The target was ParA, a chromosome partitioning protein from Gammaproteobacteria, although the sequence used may be just one domain of it. The site lay along its C-terminal helices, where hydrophobic side chains sit among charged ones.

The target sequence was: MFAKLKHLFQSEKTPERPVNENSEEAESLQAEITRLESGLQNNPADTGIQKQLMVKYTQAVKIFSAYKPYRHRVDDIFMRMDELRNTIRKNI

The starting binder was this nanobody of 116 residues: QVQLVESGGGLVRTGGSLRLSCAASGSTLSTYEVKWYRQAPGLQREWIATIFTDGFTVYASSVEGRFTGSRENEETVYLYLNNLEPEDTAVYYCEVEDPDTFEGYWGQGTQVTVSS

Here is the predicted structure of the unmutated complex.
């Protein structure tokens, strides 16, 4: 009940300005990255997943760098982006 | 296809400042995200900053607060290095990549040496 209700409220709230909604946006983005990384493990050469993941990493770098509690995650995201780029370049 | 040239490195004392430049030969950088990396002798190449096409800039924790990336025109991207320490001694590279193919283009680098 709580998770579904909270989800519905968050889906109706587009976080544009409020600082207190930054952690929800950041955690949602992290969860989406985790899902894409898992999908890539199942299909490592899937170019669609690779492109989506690169887009999400770029978004995460911007969002995490702008929100102080999340800035410590930026180095790790960049490391993962570089690893994915190296993987994509080797397959080409 | 894209040739990058880094410049602005040199020898500077601890606490000093330098401005590095990244330029593309025969083209502009306005459509590219520009990344800065550095490599100290015997170490792996380290990402230090990304300057997005809209000018938003993200820094590695090791340089945050001391380095500033800037797009001052469409042809050149700058990296301002302030409060330099001997540990900042490295060859500094800029890199762009094709957003469709992910091919990466690098310059030959510019040496930064910080003396104590």
């Amino acid at each position: 009940m709580f998770a579904k209700l909270k989800h519905l409220f968050q889906s109706e709230k587009t976080p544009e300005r409020p600082v207190n909604e930054n952690s929800e946006e950041a955690e949602s983005l992290q969860a989406e990255i985790t899902r894409l990384e898992s999908g890539l493990q199942n299909n490592p050469a899937d170019t669609g997943i690779q492109k989506q993941l690169m887009v999400k990493y770029t978004q995460a770098v911007k969002i995490f760098s702008a929100y102080k509690p999340y800035r410590h995650r930026v180095d790790d995201i960049f490391m993962r982006m570089d690893e994915l780029r190296n993987t994509i370049r080797k397959n080409i | 296809q894209v040739q990058l040239v880094e410049s602005g490195g040199g020898l500077v004392r601890t606490g000093g400042s330098l401005r590095l430049s990244c330029a593309a030969s025969g083209s502009t950088l306005s459509t590219y995200e520009v990344k800065w990396y550095r490599q100290a002798p015997g170490l792996q190449r380290e990402w230090i900053a990304t300057i997005f096409t809209d000018g938003f800039t993200v820094y590695a924790s090791s340089v945050e607060g001391r380095f500033t990336g800037s797009r001052e025109n469409e042809e050149t991207v700058y990296l301002y290095l302030n409060n330099l320490e001997p540990e900042d001694t490295a060859v500094y590279y800029c890199e762009v990549e094709d957003p469709d193919t992910f091919e990466g283009y690098w310059g030959q680098g510019t040496q930064v040496t910080v003396s104590s």

Residues are numbered sequentially along each chain, without an antibody numbering scheme. All structures and all shifts in binding were computed, and none was checked by experiment.

In the starting model, the nanobody's CDR2 lay against target residues Thr58, Val61, Lys62 and Ser65. Its framework met Arg71, Val74, Asp75, Phe78 and Asp82, while CDR1 reached Phe78 and Arg85, and CDR3 touched Met54, Arg85, Ile88 and Arg89. Each trial was made on the best design so far, which I will call the working design.

We begin in CDR2 with F52L, at a phenylalanine that rested against the target's Thr58 and Lys62. Predicted binding was weaker, and the working design stayed as it was. The variant could not be placed reliably on the target, so there were no new contacts to read. Leucine is also hydrophobic, but it may be a poor substitute for a flat ring lying along a lysine's carbon chain.

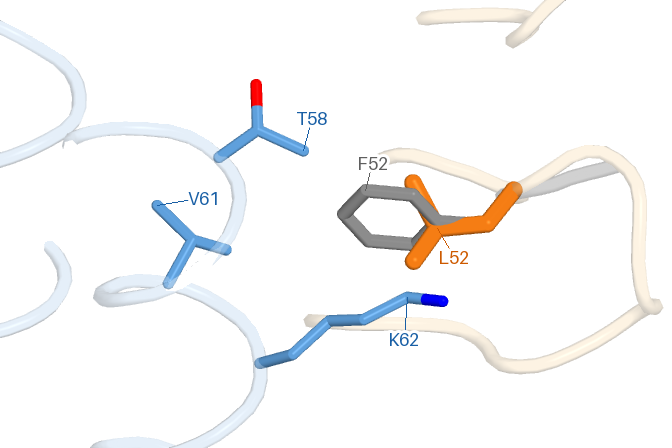
F52L is overlaid on the working design's pose near target Thr58, Val61 and Lys62, with the old side chain gray, the new one orange and target residues blue. These views use one predicted model apiece and draw its polar contacts as dashes; only those that persist from model to model count as bonds in the text.

The second trial was D54N, in the same loop, where the binder's aspartate formed a salt bridge with target Lys62. The edit was predicted to be deleterious and was dropped. Again the model settled on no trustworthy arrangement. Asparagine has nearly the shape of aspartate without its charge, which suggests that the charge was what mattered.

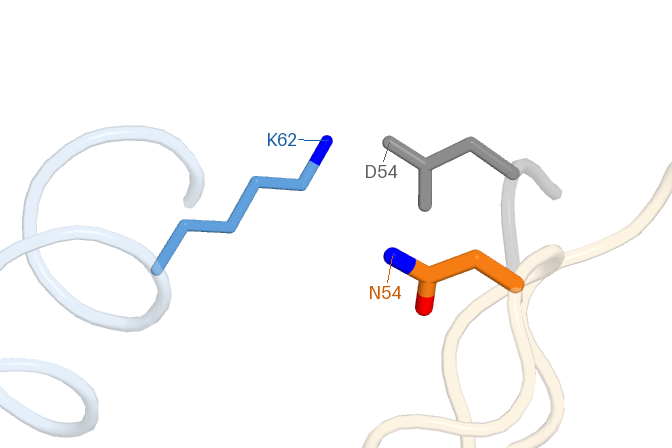
D54N is shown beside the target's Lys62.

The third trial combined E33D, F52Y, F102L and G104D. Glu33 in CDR1 grazed target Thr58, and Phe52 lay against Thr58 and Lys62. In CDR3, Phe102 packed against the target's Met54 and Ile88 and made a backbone hydrogen bond to Arg89, which Gly104 only brushed. Predicted affinity fell, and the set was discarded. With the binding geometry uncertain and the edits made together, the loss could not be assigned to any one of them.

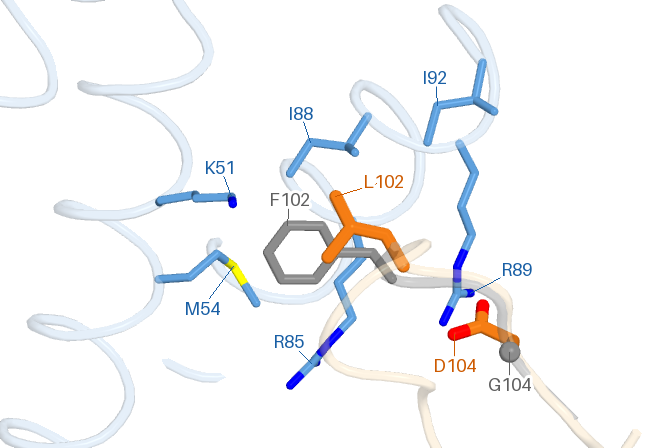
F102L and G104D are overlaid on the working design's pose, with target Met54, Arg85, Ile88 and Arg89 among the residues drawn.

Next came F56R, at a CDR2 ring that leaned on target Lys62. This was predicted to be neutral, so phenylalanine stayed. The arginine still packed against Lys62 and added a hydrogen bond to its backbone. Perhaps that bond offset the cost of placing like charges together, or perhaps the position simply asked little of its side chain.

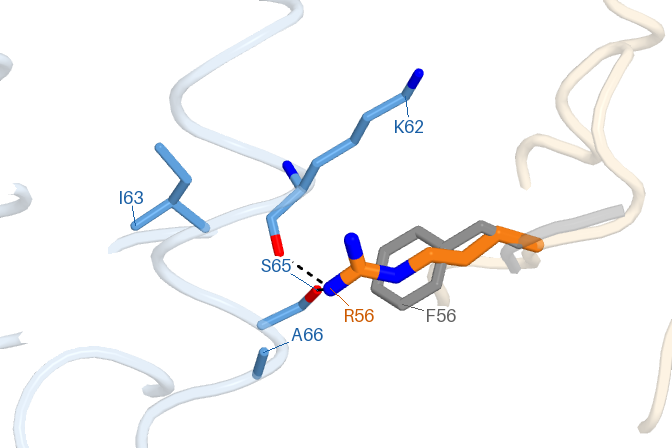
F56R is shown with the target's Lys62, Ile63, Ser65 and Ala66.

The fifth trial, K35G, was in CDR1. The binder's lysine packed against target Phe78 and Arg85, with its positive charge close to that of the arginine. Predicted affinity rose, and this variant became the working design. Glycine made no lasting contact, and elsewhere the binder lost the hydrogen bond from Tyr37 to Asp82 and the salt bridge from Glu95 to Arg89. The likely explanation was that relieving the repulsion with Arg85 outweighed those losses.

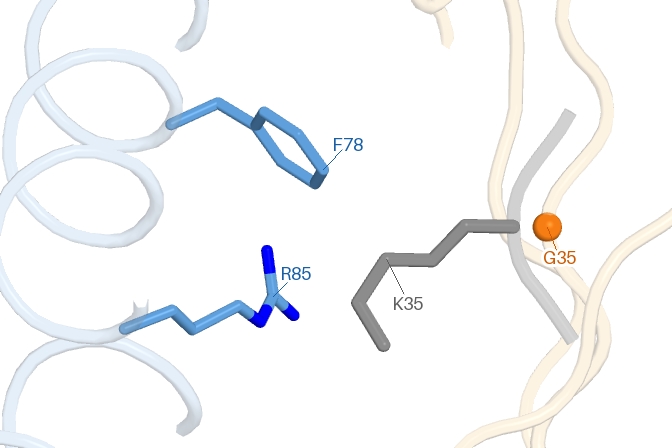
K35G is shown next to target Phe78 and Arg85.

Back in CDR2, V58T changed a valine that sat against the target's Val61 and Ser65. The edit was expected to reduce affinity and was not kept. Threonine held on to Val61 and formed a hydrogen bond with Ser65. A hydroxyl must give up its bonds to water when it enters an interface, and here the new bond probably did not repay that cost and the lost methyl packing.

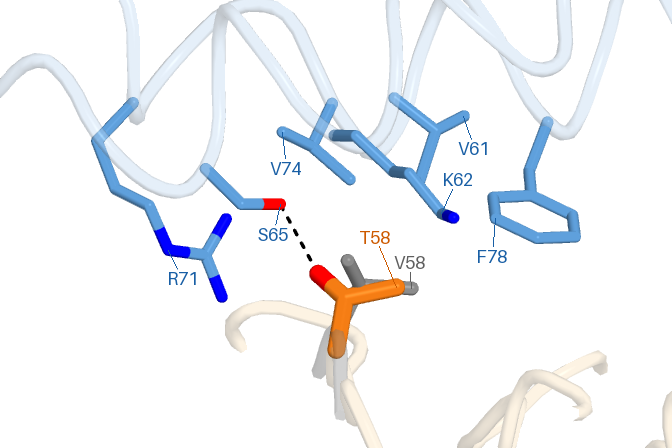
V58T is shown among target residues including Val61, Ser65, Val74 and Phe78.

The seventh trial, D54Q, returned to the aspartate paired with target Lys62. Predicted affinity decreased, so aspartate remained. Glutamine made only glancing contact with the lysine, and the binder's Phe52 shifted its packing from target Thr58 to Val61. Both neutral amides had now fallen short, strengthening the inference that this position needed its negative charge.

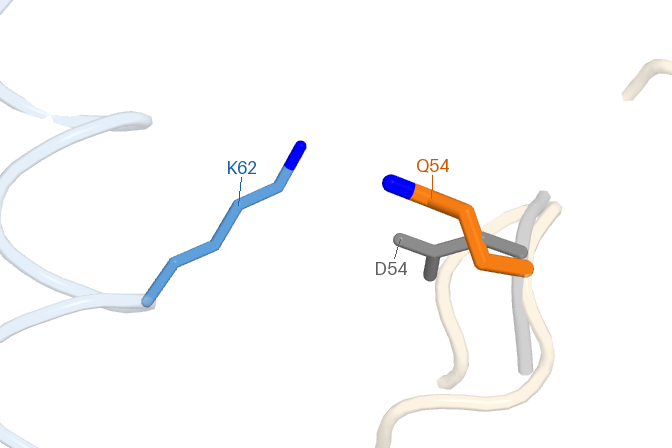
D54Q is shown beside target Lys62.

Then came G35Y, at the CDR1 glycine that had no stable contact with the target. Predicted binding was much stronger, and the tyrosine was carried forward. Its ring packed against target Phe78 and Arg85, and it made a hydrogen bond to the arginine. Nearby, the binder's Tyr37 regained its hydrogen bond and packing with Asp82 and also bonded to Arg85. Tyrosine plausibly filled the space lysine had occupied without restoring the repulsion, since an aromatic ring suits both a phenylalanine and the flat, charged end of an arginine.

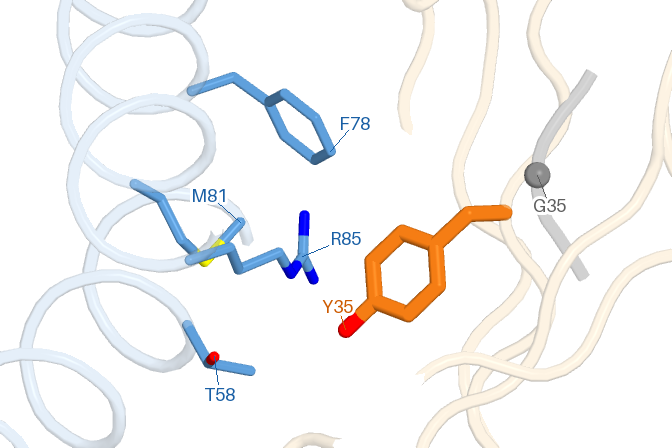
G35Y is shown with the target's Thr58, Phe78, Met81 and Arg85.

In the ninth trial, D100E lengthened a CDR3 aspartate that only skimmed target Lys51. Predicted affinity was essentially unchanged, and the working design stood. Glutamate touched the lysine just as lightly, so the extra carbon apparently did not create a useful charge pair.

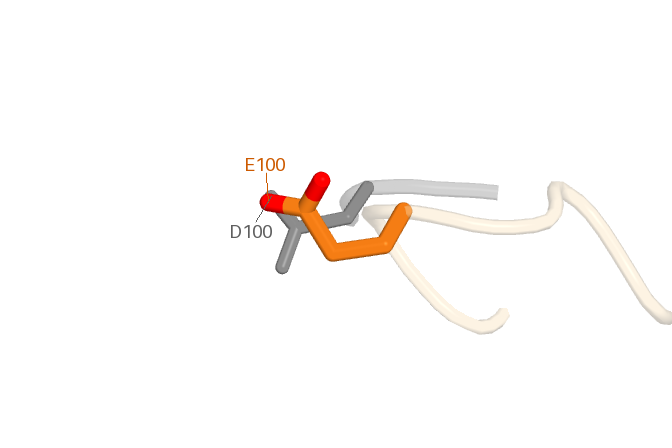
D100E is shown with no target residue near enough to be drawn.

The tenth trial brought together E33N, Y35K, F56V and T57I. Neither Glu33 in CDR1 nor Thr57 in CDR2 had a persistent target contact. Tyr35 lay against target Phe78 and Arg85 and bonded to the latter, while Phe56 now touched Ala66 as well as Lys62. The combination was predicted to be deleterious and was set aside. Asn33 and Ile57 stayed clear of the target, and Val56 kept only Lys62. Lys35 touched Phe78 but again put a positive charge beside Arg85. That made it the natural suspect, although this trial did not isolate it.

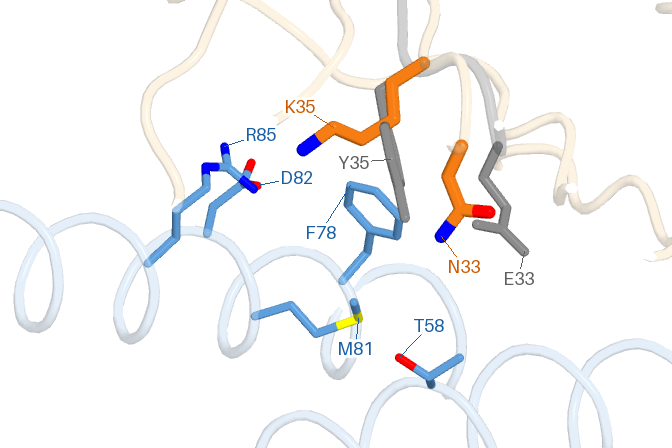
Y35K and E33N are shown with target Thr58, Phe78, Met81, Asp82 and Arg85.

F56E followed, replacing the CDR2 ring that packed against target Lys62 and Ala66. Predicted binding stayed about level, and phenylalanine was retained. Glutamate lay against Lys62 without forming a salt bridge, and the Ala66 contact was gone. Since aromatic, positive and negative side chains had fared alike, position 56 seemed to be tolerant.

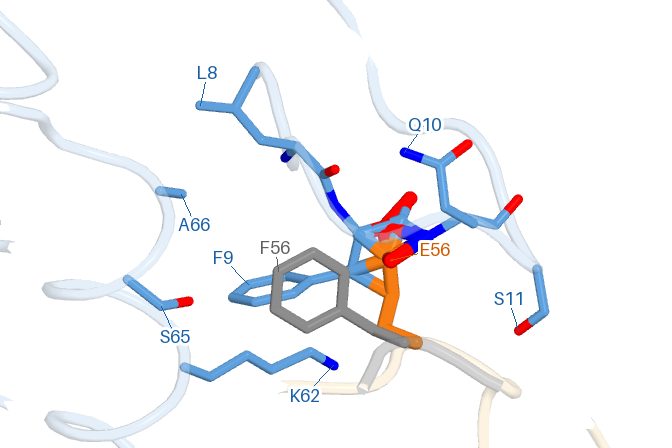
F56E is shown with target Lys62, Ser65 and Ala66 and the stretch from Leu8 to Ser11.

The twelfth trial made F52Q, E97R, D100Y and F102W together. Phe52 rested on target Val61 and Lys62. In CDR3, Glu97 packed against Arg85 and formed salt bridges with it and Arg89, while Asp100 grazed Lys51. Phe102 lay against Lys51, Met54 and Ile88, its backbone bonded to Arg89. Predicted affinity fell sharply, and none of the edits was kept. No dependable model of the complex emerged. Reversing a charge beside the target's arginines was a plausible cause, but losing the ring at 52 or enlarging the one at 102 could also have contributed.

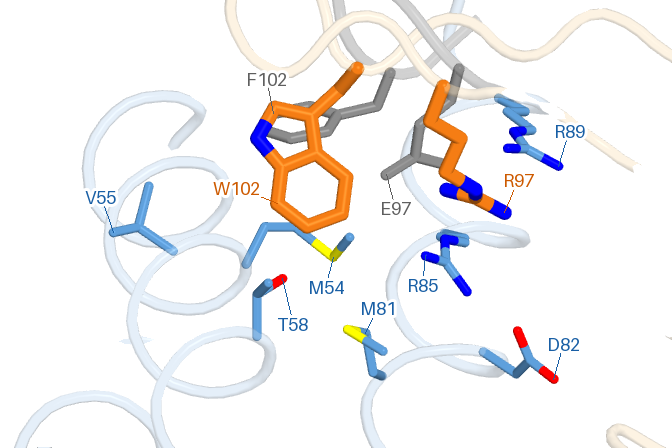
F102W and E97R are overlaid on the working design's pose near target residues including Met54, Arg85 and Arg89.

The next edit was Y35Q, at the tyrosine that packed against target Phe78 and Arg85 and hydrogen-bonded to the arginine. It was expected to reduce affinity greatly, so tyrosine stayed. Glutamine hardly reached either residue. Being uncharged and able to form hydrogen bonds was evidently not enough, and much of tyrosine's advantage probably came from its ring.

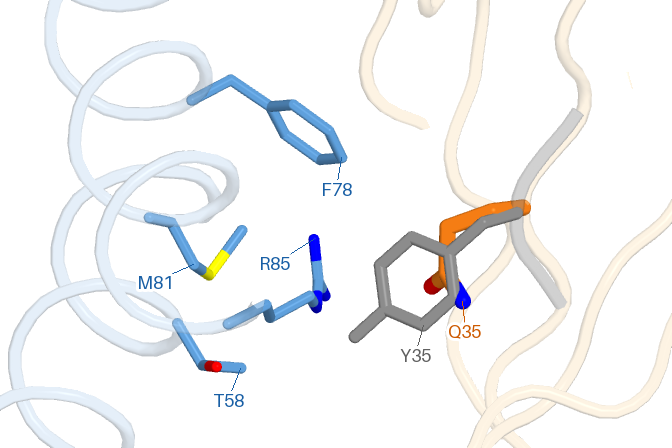
Y35Q is shown with target Thr58, Phe78, Met81 and Arg85.

With D54W, the binder's salt-bridge partner for target Lys62 became a tryptophan. Predicted binding was far weaker, and the edit was rejected. The model could not position this variant with confidence. Like the amides, tryptophan removed the charge, and its bulk may have added a poor fit.

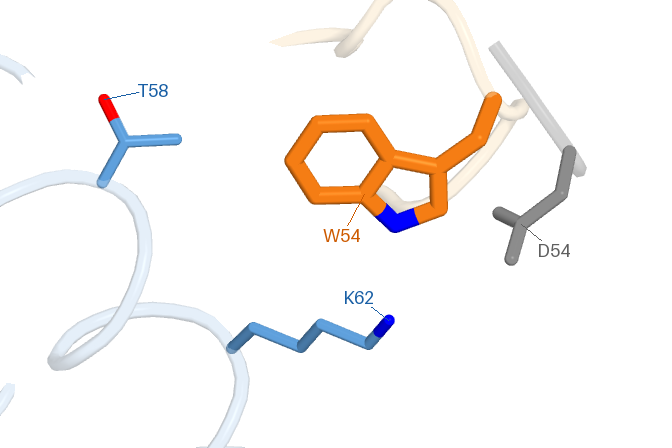
D54W is shown near the target's Thr58 and Lys62.

The fifteenth trial was F102R, at the CDR3 ring that contacted target Lys51, Met54 and Ile88 and whose backbone bonded to Arg89. Predicted affinity decreased steeply, leaving the working design unchanged. Of those contacts, arginine kept only Met54. The binder's Glu95 gained a salt bridge with Arg85, but Tyr37 lost its packing on Phe78 and Phe56 lost Ala66. A positive side chain was probably ill suited to a hydrophobic patch bordered by lysine and arginine.

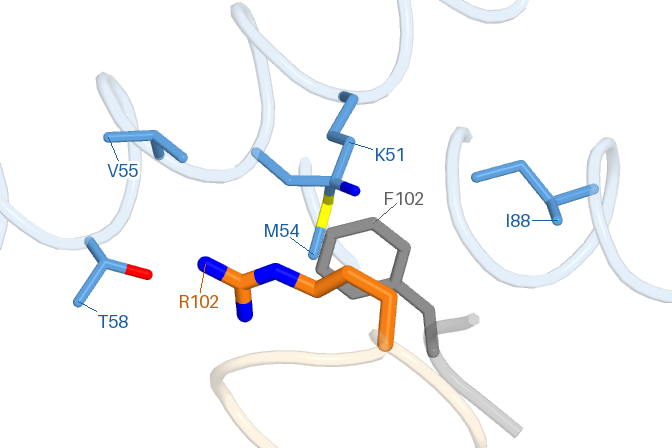
F102R is shown with target Lys51, Met54, Val55, Thr58 and Ile88.

The sixteenth trial combined E33M, F52Y, T57V and F102L. Glu33 and Thr57 had no regular contact with the target, and Phe52 lay against Val61 and Lys62. Phe102 touched Lys51, Met54 and Ile88, with its backbone bond to Arg89. Predicted affinity increased, and all these edits entered the working design. Met33 now packed against target Thr58. Tyr52 stayed on Lys62 and hydrogen-bonded to the backbone of Thr58 and Lys62, while Val57 remained out of contact. Leu102 kept Ile88 and the bond to Arg89. Elsewhere, Glu95 gained a salt bridge with Arg85, Phe56 lost Ala66, and Glu97 lost its packing on Arg85.

The new contacts around Thr58 may have explained the gain, but no edit was tested alone. F52Y and F102L had also been part of the third trial, so their value may have depended on the accompanying edits or on the residue at 35.

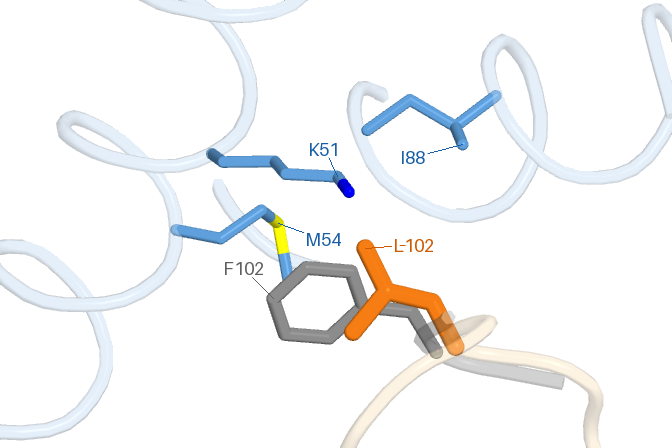
F102L is shown with the target's Lys51, Met54 and Ile88.

That variant was the best overall, and its sequence was: QVQLVESGGGLVRTGGSLRLSCAASGSTLSTYMVYWYRQAPGLQREWIATIYTDGFVVYASSVEGRFTGSRENEETVYLYLNNLEPEDTAVYYCEVEDPDTLEGYWGQGTQVTVSS

It differed from the start by E33M, K35Y, F52Y, T57V and F102L. Its predicted binding was far stronger than the starting nanobody's, and its interface was modelled with confidence.

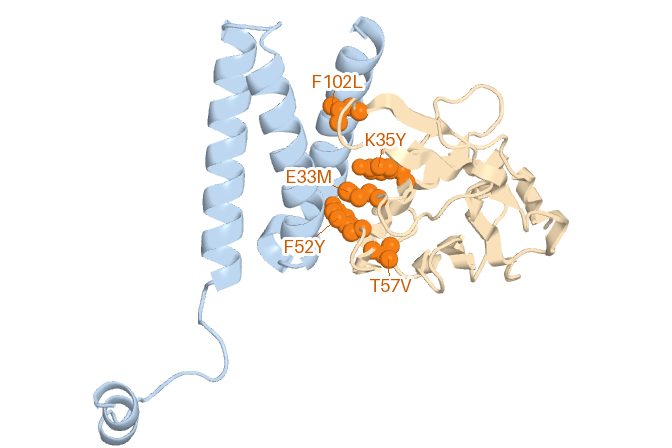
The whole final complex is shown with the target pale blue, the binder pale orange and the side chains that differ from the start as orange spheres.

So what did this target want from a binder? The predictions favored, most clearly, tyrosine at position 35 against target Phe78, Met81 and Arg85, and aspartate at 54 paired with Lys62. They favored valine over threonine at 58, and were consistent with an aromatic ring at 52 and a hydrophobic side chain at 102 against Ile88. Methionine at 33 had support only in combination. Positions 56 and 100 accepted the single edits tried.

The rest of the modelled interface lay in CDR3, where Glu95 and Glu97 paired with target Arg85 and Arg89, and in the framework. There Tyr37 met Phe78, Asp82 and Arg85, Trp47 covered Val74 and Phe78, Ser61 bonded to Asp75, and Glu64 paired with Arg71, though none of these was tested singly. The predictions argued against a positive charge at 35 or 102, against giving up the ring at 35 or the charge at 54, and against trading snug hydrophobic packing at 58 for a hydrogen bond.